# Side-chain swaps in a minibinder against a Pichia cyclin-dependent kinases regulatory subunit

The surface covered by the binder is a stretch of β-sheet and neighbouring loops on the cyclin-dependent kinases regulatory subunit from Pichia. The binder is a helical protein of 63 residues.

Target sequence: MQDLQQEQAQAQEQAKAQAQAQAQAQLQRHQQQHPSHYGASQVPRPKPLTPQERERIFAYRDKYYYSPRYADDDYEYRHVALPRDMLKIIPSDFFDESGTFKILLEDEWRSQLGITQSLGWVHYGCHAPEPHILLFRKPKN

Starting binder: MSEFERIFRKLARGYSEEERRELKTNEGIYKLRFKLMKSPEEFERILKEDLKMIIEYYRRLRR

Co-folded model of the target and the binder:
């Protein structure tokens, strides 16, 4: 029993370390592609969801609202609105001290929060009046 | 010029050119909502307050 619990704890620690390393690598690539004052590189990453947290969060996926696209000269944009009730169950380390989402890396919004959209979208901000809305953009060719 | 664009530009004039660029990233949400609102006057009141909140947020992100 003690050996099994120790092995499970070590596996969880290794999984957390792997997730942190993957997030660091993605953050480094993001900084190279987007040399701006985005906050993603300057904040601690949210911990990976536990299986129970993921199950509860993924139950909301059918209620996500994906806006039509809109554009300016440099970017295409879209926003994704999460159900407000979902904010109560997302772990607090996904949010900054003001209560709005941190700038999330692709794995964090795709794999952890279950937001499904094509490759190339970058979470770049929040809609401050409505913190359940995430703002995405991708460069035009 | 559409009625939405007139309202948005009117309210955005109170902000700097850099701030107006930041506000542009939120324009799409309000363009969609304008189509759903029944009262342009109520929409303008809401947008005015929301632009303040958006600008306060972006000012905090800058160092």
């Amino acid at each position: 029993m003690q050996d099994l619990q120790q092995e499970q704890a070590q596996a969880q620690e290794q999984a957390k370390a792997q997730a942190q390393a993957q997030a660091q690598a993605q953050l480094q690539r993001h900084q190279q592609q987007h040399p701006s004052h985005y906050g993603a590189s300057q904040v601690p990453r949210p911990k990976p969801l536990t299986p129970q947290e993921r199950e509860r969060i993924f139950a909301y996926r059918d209620k996500y609202y994906y806006s039509p696209r809109y554009a300016d000269d440099d970017y295409e944009y879209r926003h994704v609105a999460l159900p407000r009730d979902m904010l109560k169950i997302i772990p607090s380390d996904f949010f900054d001290e003001s209560g709005t989402f941190k700038i999330l890396l692709e794995d964090e919004w795709r794999s952890q929060l279950g937001i499904t959209q094509s490759l190339g979208w970058v979470h770049y901000g929040c809609h401050a009046p409505e913190p359940h809305i995430l703002l995405f953009r991708k460069p035009k060719n | 010029m559409s009625e939405f664009e007139r309202i948005f530009r009117k309210l955005a004039r109170g902000y700097s050119e850099e701030e107006r660029r930041e506000l542009k990233t939120n324009e799409g949400i309000y363009k969609l909502r304008f189509k759903l609102m029944k009262s342009p006057e109520e929409f303008e009141r809401i947008l005015k307050e929301d632009l303040k909140m958006i600008i306060e947020y972006y000012r905090r992100l800058r160092r």

The strands of the site include target Tyr77, His79, Tyr124 and Leu135. Its loops include Pro68, Tyr70, Asp96 to Thr100 and Cys126 to Glu130. All structures and binding effects described here are computed, and none is measured. Each round is compared with the parent, the best design up to that point. Swaps are always in the binder, and target residues are identified as such.

## 1. Positions 24, 26, 29 and 50

Helix 2 changes lysine 24 to histidine, asparagine 26 to alanine and isoleucine 29 to alanine, while helix 3 changes aspartate 50 to alanine. The starting design has no reliable placement on the target, so these residues have no assignable partners. The variant is inferior by the score and is discarded. Its placement is also uncertain, leaving no contacts to explain the decline.

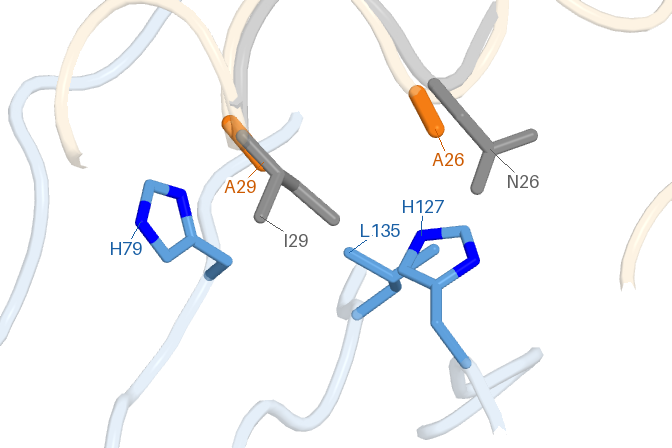
Isoleucine 29 to alanine and asparagine 26 to alanine near target His79, His127 and Leu135, with the old binder overlaid on the new pose (old side chains gray, new ones orange, target residues blue). Only one of the repeated predictions is pictured each time, with dashes for its possible hydrogen bonds; the text counts only contacts that most of the models share.

## 2. Position 53

The swap is methionine 53 to isoleucine, in helix 3 of the same unplaced parent. It is predicted to improve binding greatly, and the variant becomes the parent. A defined complex emerges, with Ile53 against target Ala128 and Pro129. A branched, less flexible side chain probably suits this small nonpolar patch better than methionine does.

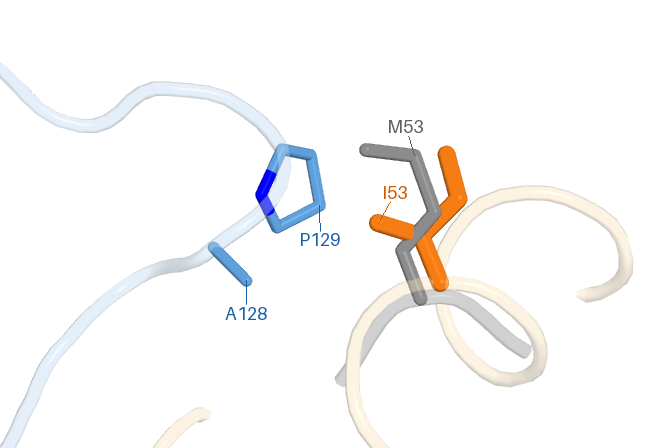
Methionine 53 to isoleucine, with target Ala128 and Pro129.

## 3. Position 28

This round changes glycine 28 to proline in helix 2, where the glycine only grazes target Tyr70. A much weaker binder is expected, and the parent stays. The variant cannot be placed reliably. Proline restricts the backbone, which this parent may not accommodate, but no contacts confirm that.

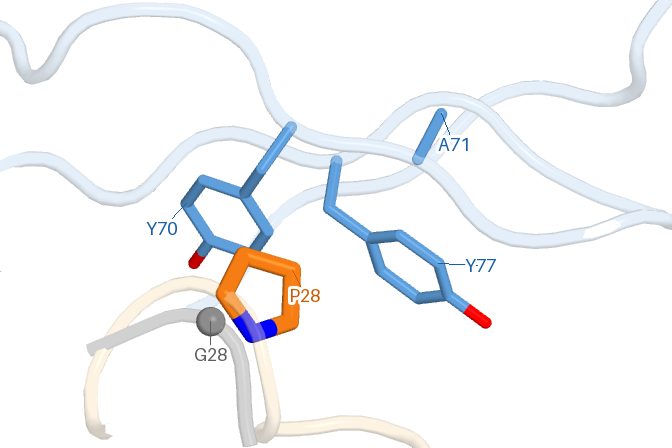
Glycine 28 to proline near target Tyr70, Ala71 and Tyr77, with the variant overlaid on the parent's pose.

## 4. Positions 26, 32, 54 and 57

The swaps are asparagine 26 to tyrosine, leucine 32 to arginine, isoleucine 54 to glutamine and tyrosine 57 to tryptophan. Asn26 hydrogen-bonds to target His127, Leu32 lies against target Pro68 and Tyr70, and Ile54 meets target Pro129. Tyr57 hydrogen-bonds to target Thr100 and touches Cys126 and Ala128 there.

By the score the variant is far inferior, and it is dropped. No dependable complex is modelled. Placing polar groups at two nonpolar contacts may contribute, as may the added bulk elsewhere.

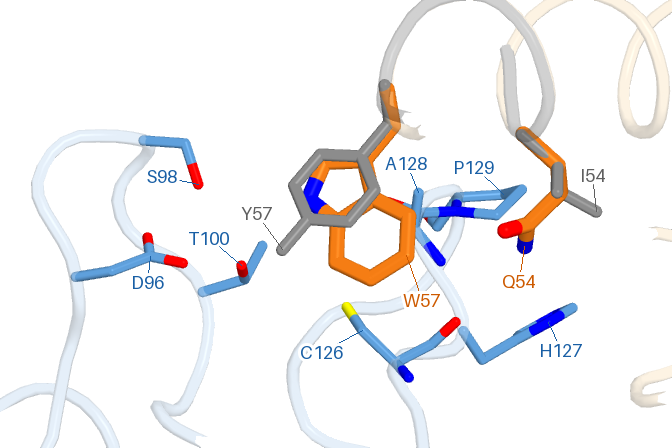
Tyrosine 57 to tryptophan and isoleucine 54 to glutamine near target Thr100, Cys126, Ala128 and Pro129, with the variant overlaid on the parent's pose.

## 5. Positions 28 and 57

Glycine 28 to proline returns, paired with tyrosine 57 to arginine. The glycine skims target Tyr70, and the tyrosine reaches target Thr100, Cys126 and Ala128. The pair is predicted to improve binding substantially, and both swaps are carried forward.

Pro28 rests against target Tyr70 and Tyr77. Arg57 keeps the tyrosine's partners, adding a salt bridge to target Asp96 and a hydrogen bond to target Ser98. Leu61 now meets target Glu97 and Ser98, while Asn26 trades its packing on target His127 for a hydrogen bond to the target's Cys126 backbone. Since proline alone is unfavorable, arginine probably supplies an anchor that lets the proline fit, although arginine is not tested alone.

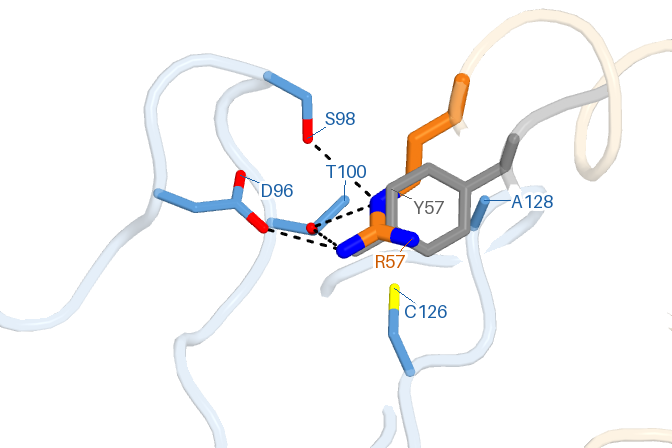
Tyrosine 57 to arginine, with target Asp96, Ser98, Thr100, Cys126 and Ala128.

## 6. Positions 25, 33, 57 and 61

This round combines threonine 25 to leucine, arginine 33 to methionine, arginine 57 to alanine and leucine 61 to phenylalanine. Thr25 contacts target Tyr124, and Leu61 touches target Glu97 and Ser98. Arg33 and Arg57 form salt bridges with target Glu130 and Asp96, respectively.

The set is predicted to impair binding severely and is not kept. The binder's position becomes uncertain. Removal of both salt bridges is a plausible cause, though the swaps cannot be separated.

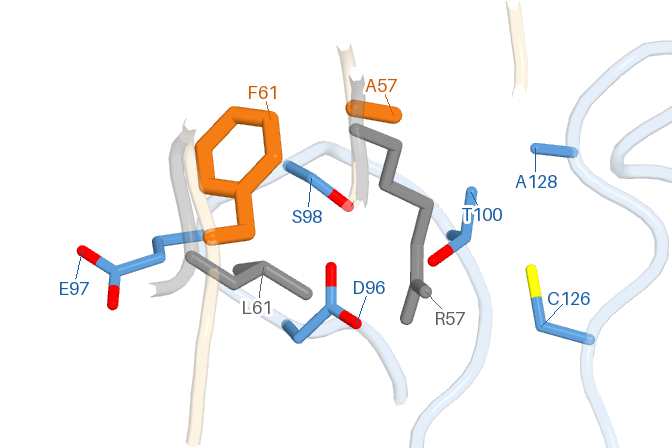
Arginine 57 to alanine and leucine 61 to phenylalanine near target Asp96, Glu97, Ser98 and Thr100, with the variant overlaid on the parent's pose.

## 7. Positions 30 and 50

The swaps are tyrosine 30 to tryptophan and aspartate 50 to leucine, at residues that touch target His127 and Pro129, respectively. The result is expected to be a far weaker binder, so the parent stands. No trustworthy pose remains. The larger ring may crowd the loop, or the aspartate's polarity may matter.

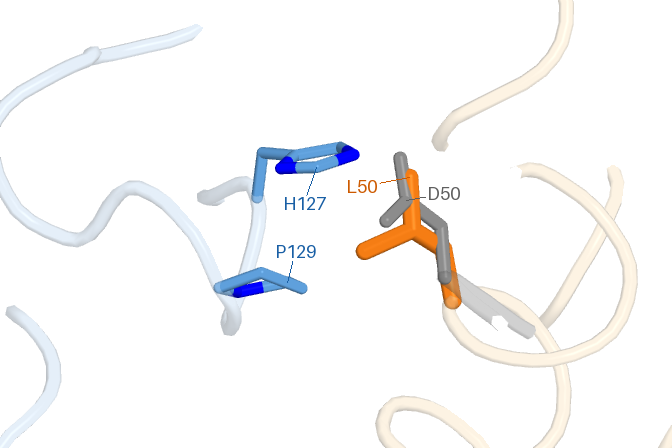
Aspartate 50 to leucine, with target His127 and Pro129.

## 8. Positions 26, 28, 32 and 54

Here the changes are asparagine 26 to glutamine, proline 28 to glutamate, leucine 32 to methionine and isoleucine 54 to tyrosine. Asn26 hydrogen-bonds to target Cys126 and His127. Pro28 and Leu32 share target Tyr70, and Ile54 sits on target Pro129.

The variant is markedly inferior by the score and is set aside, with its docking unresolved. Glutamate may sit poorly against aromatic rings, and glutamine may be too long for the asparagine's bonds.

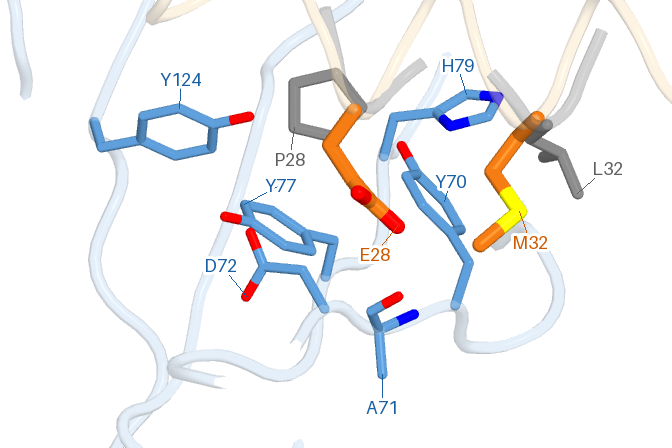
Proline 28 to glutamate and leucine 32 to methionine near target Tyr70, Tyr77 and His79, with the variant overlaid on the parent's pose.

## 9. Positions 26 and 30

Asparagine 26 to serine and tyrosine 30 to arginine both alter residues that contact target His127. Together they are predicted to impair binding sharply, and neither is retained. The complex is no longer well defined. Serine may be too short to bridge target Cys126 and His127, but the arginine could equally be responsible.

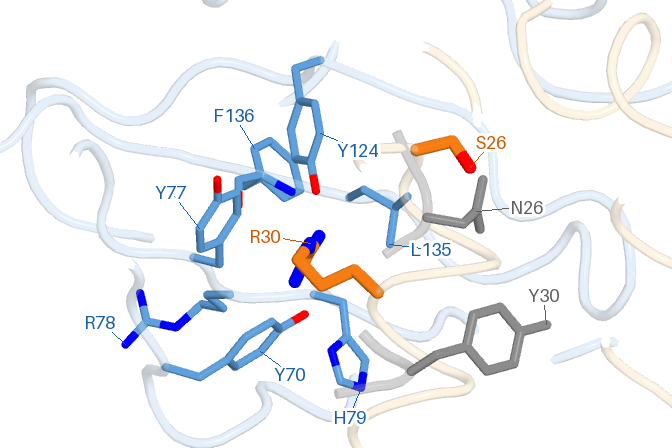
Asparagine 26 to serine and tyrosine 30 to arginine near target Tyr77, His79, Tyr124 and Leu135, with the variant overlaid on the parent's pose.

## 10. Position 30

The swap is tyrosine 30 to valine, replacing a ring that lies against target His127. Predicted binding is essentially unchanged, and the parent is retained. Val30 just brushes the histidine. Thr25 loses its packing on target Tyr124, Arg33 its hydrogen bond to target His127, and Leu61 its contact with target Glu97. The ring therefore seems dispensable.

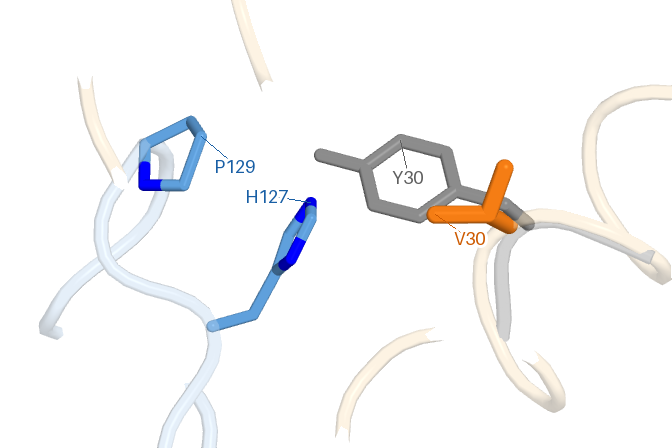
Tyrosine 30 to valine, with target His127 and Pro129.

## 11. Position 53

This round changes isoleucine 53 to tryptophan at the contact with target Ala128 and Pro129. The variant is far inferior by the score, and isoleucine stays. The binder shifts, Trp53 makes only glancing contact with the patch, and Leu61 leaves target Ser98. The indole is probably too large to seat here.

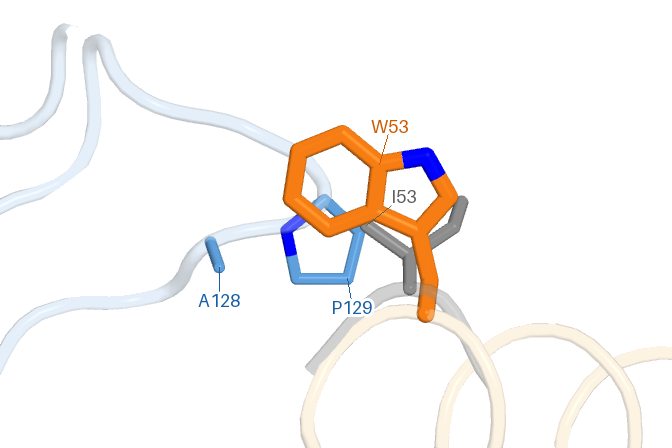
Isoleucine 53 to tryptophan, with target Ala128 and Pro129.

## 12. Positions 25, 27, 32 and 33

Helix 2 takes threonine 25 to isoleucine, glutamate 27 to arginine, leucine 32 to phenylalanine and arginine 33 to lysine. Thr25 touches target Tyr124 and shares a backbone hydrogen bond with it, while Glu27 has no stable partner. Leu32 meets target Tyr70, and Arg33 bonds to target His127 and Glu130.

A stronger binder is expected, and this variant becomes the parent. Ile25 and Lys33 preserve the earlier interactions, and Arg27 has no lasting contact. Phe32 spreads across target Pro68, Tyr70 and His79, and Asn26 regains packing on target His127. The wider aromatic contact is a reasonable explanation, but no swap is isolated.

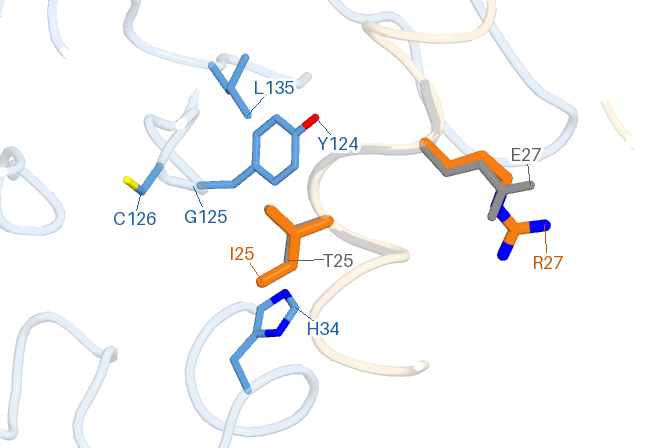
Threonine 25 to isoleucine and glutamate 27 to arginine, with target Tyr124, Gly125, Cys126 and Leu135.

## 13. Positions 28, 32, 57 and 60

The swaps are proline 28 to isoleucine, phenylalanine 32 to tyrosine, arginine 57 to lysine and arginine 60 to glutamine. Pro28 and Phe32 flank target Tyr70, Arg57 bonds to target Asp96, Ser98 and Thr100, and Arg60 grazes target Ser98.

The combination is predicted to impair binding heavily and is rejected. It yields no credible placement. Lysine keeps the charge but may not reproduce arginine's hydrogen-bond network, and the other swaps may also contribute.

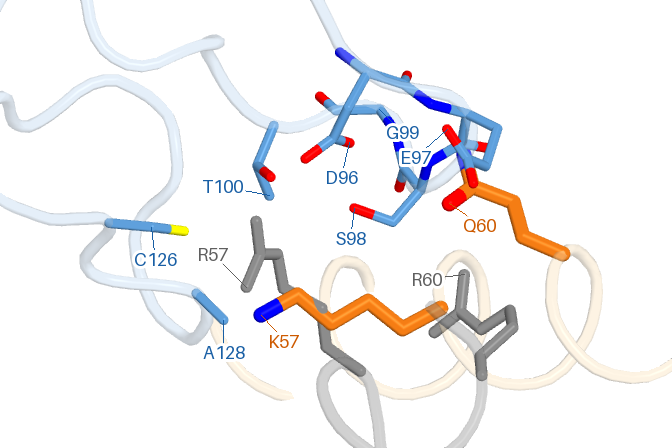
Arginine 57 to lysine and arginine 60 to glutamine near target Asp96, Ser98 and Thr100, with the variant overlaid on the parent's pose.

## 14. Positions 53 and 62

Isoleucine 53 to alanine accompanies arginine 62 to lysine. Ile53 covers target Ala128 and Pro129, whereas Arg62 hardly reaches target His37. The score rates the variant far inferior, and the parent remains. The binder moves, and neither new residue holds a contact. Asn26 loses packing on target His127, and Leu61 leaves target Glu97 and Ser98. Alanine is probably too small for the patch, although the lysine's effect is not separated.

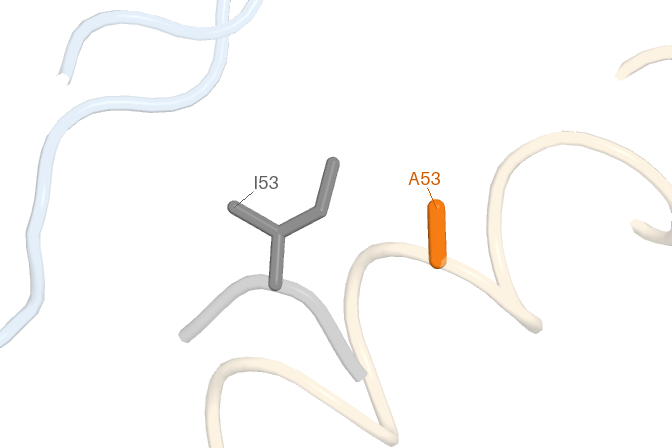
Isoleucine 53 to alanine, with the old binder overlaid on the new pose and no target residue near enough to draw.

## 15. Positions 26 and 57

This round pairs asparagine 26 to glutamate with arginine 57 to tyrosine. Asn26 bonds to target Cys126 and His127, and Arg57 to target Asp96, Ser98 and Thr100. The variant is expected to be a much weaker binder and is discarded.

The pose changes, both new residues lack stable partners, and Leu61 loses target Glu97 and Ser98. Glutamate lacks asparagine's hydrogen-bond donor. Tyrosine cannot form the salt bridge, and its pairing with Pro28 is also unfavorable in round 3.

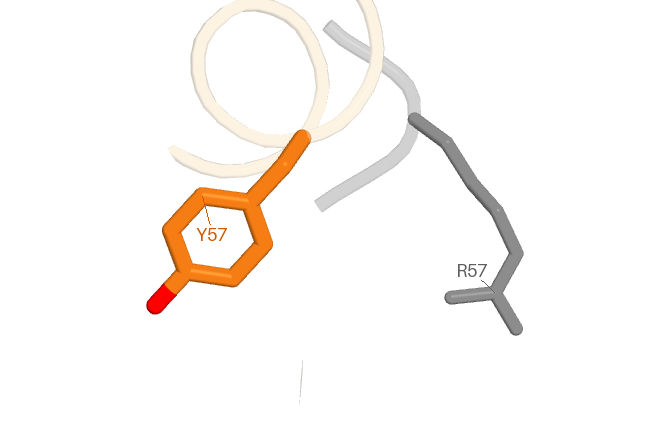
Arginine 57 to tyrosine, with the old binder overlaid on the new pose and no target residue near enough to draw.

## 16. Position 33

The swap is lysine 33 to methionine, at a residue that hydrogen-bonds to target His127 and forms a salt bridge with target Glu130. It is predicted to impair binding, so lysine stays. Met33 makes no persistent contact, and Asn26 loses packing on target His127. The two side chains are similar in length, which points to the charged amine as the useful feature.

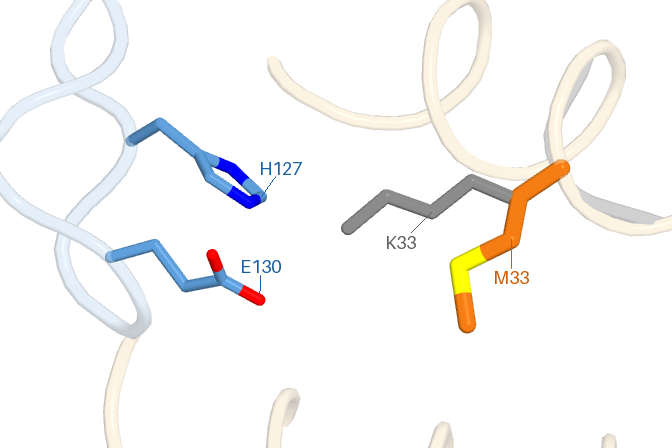
Lysine 33 to methionine, with target His127 and Glu130.

## The resulting design and what the target favors

The best design comes from round 12. It is far superior to the start by the score and has a confidently modelled interface. It carries Ile25, Arg27, Pro28, Phe32, Lys33, Ile53 and Arg57 as its changes.

Final binder: MSEFERIFRKLARGYSEEERRELKINRPIYKFKFKLMKSPEEFERILKEDLKIIIERYRRLRR

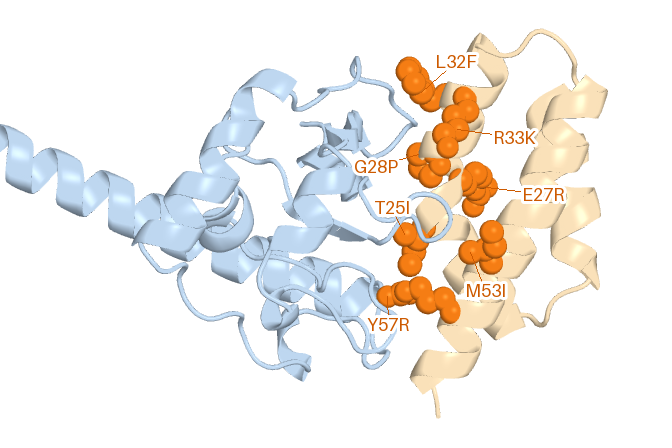
The final complex, with the target pale blue, the binder pale orange and side chains that differ from the start as orange spheres.

The predictions favor two helices that grip the target's Cys126 to Glu130 loop. On helix 3, position 53 needs a medium-sized, branched nonpolar side chain for target Ala128 and Pro129, supported by Asp50 and Ile54. Arginine is favored at 57 for target Asp96, Ser98 and Thr100, with Leu61 alongside.

On helix 2, the predictions favor a positive charge at 33 for target Glu130 and asparagine at 26 for target Cys126 and His127, though Asn26 is only ever replaced alongside other swaps. Nonpolar Ile25, Pro28, Ile29 and Phe32 cover the target's aromatic surface around Tyr70, Tyr77, His79 and Tyr124. Position 30 tolerates tyrosine or valine.

The predictions argue against tryptophan or methionine at 53, and probably alanine too. They also disfavor losing the charge at 33 and combining Pro28 with Tyr57.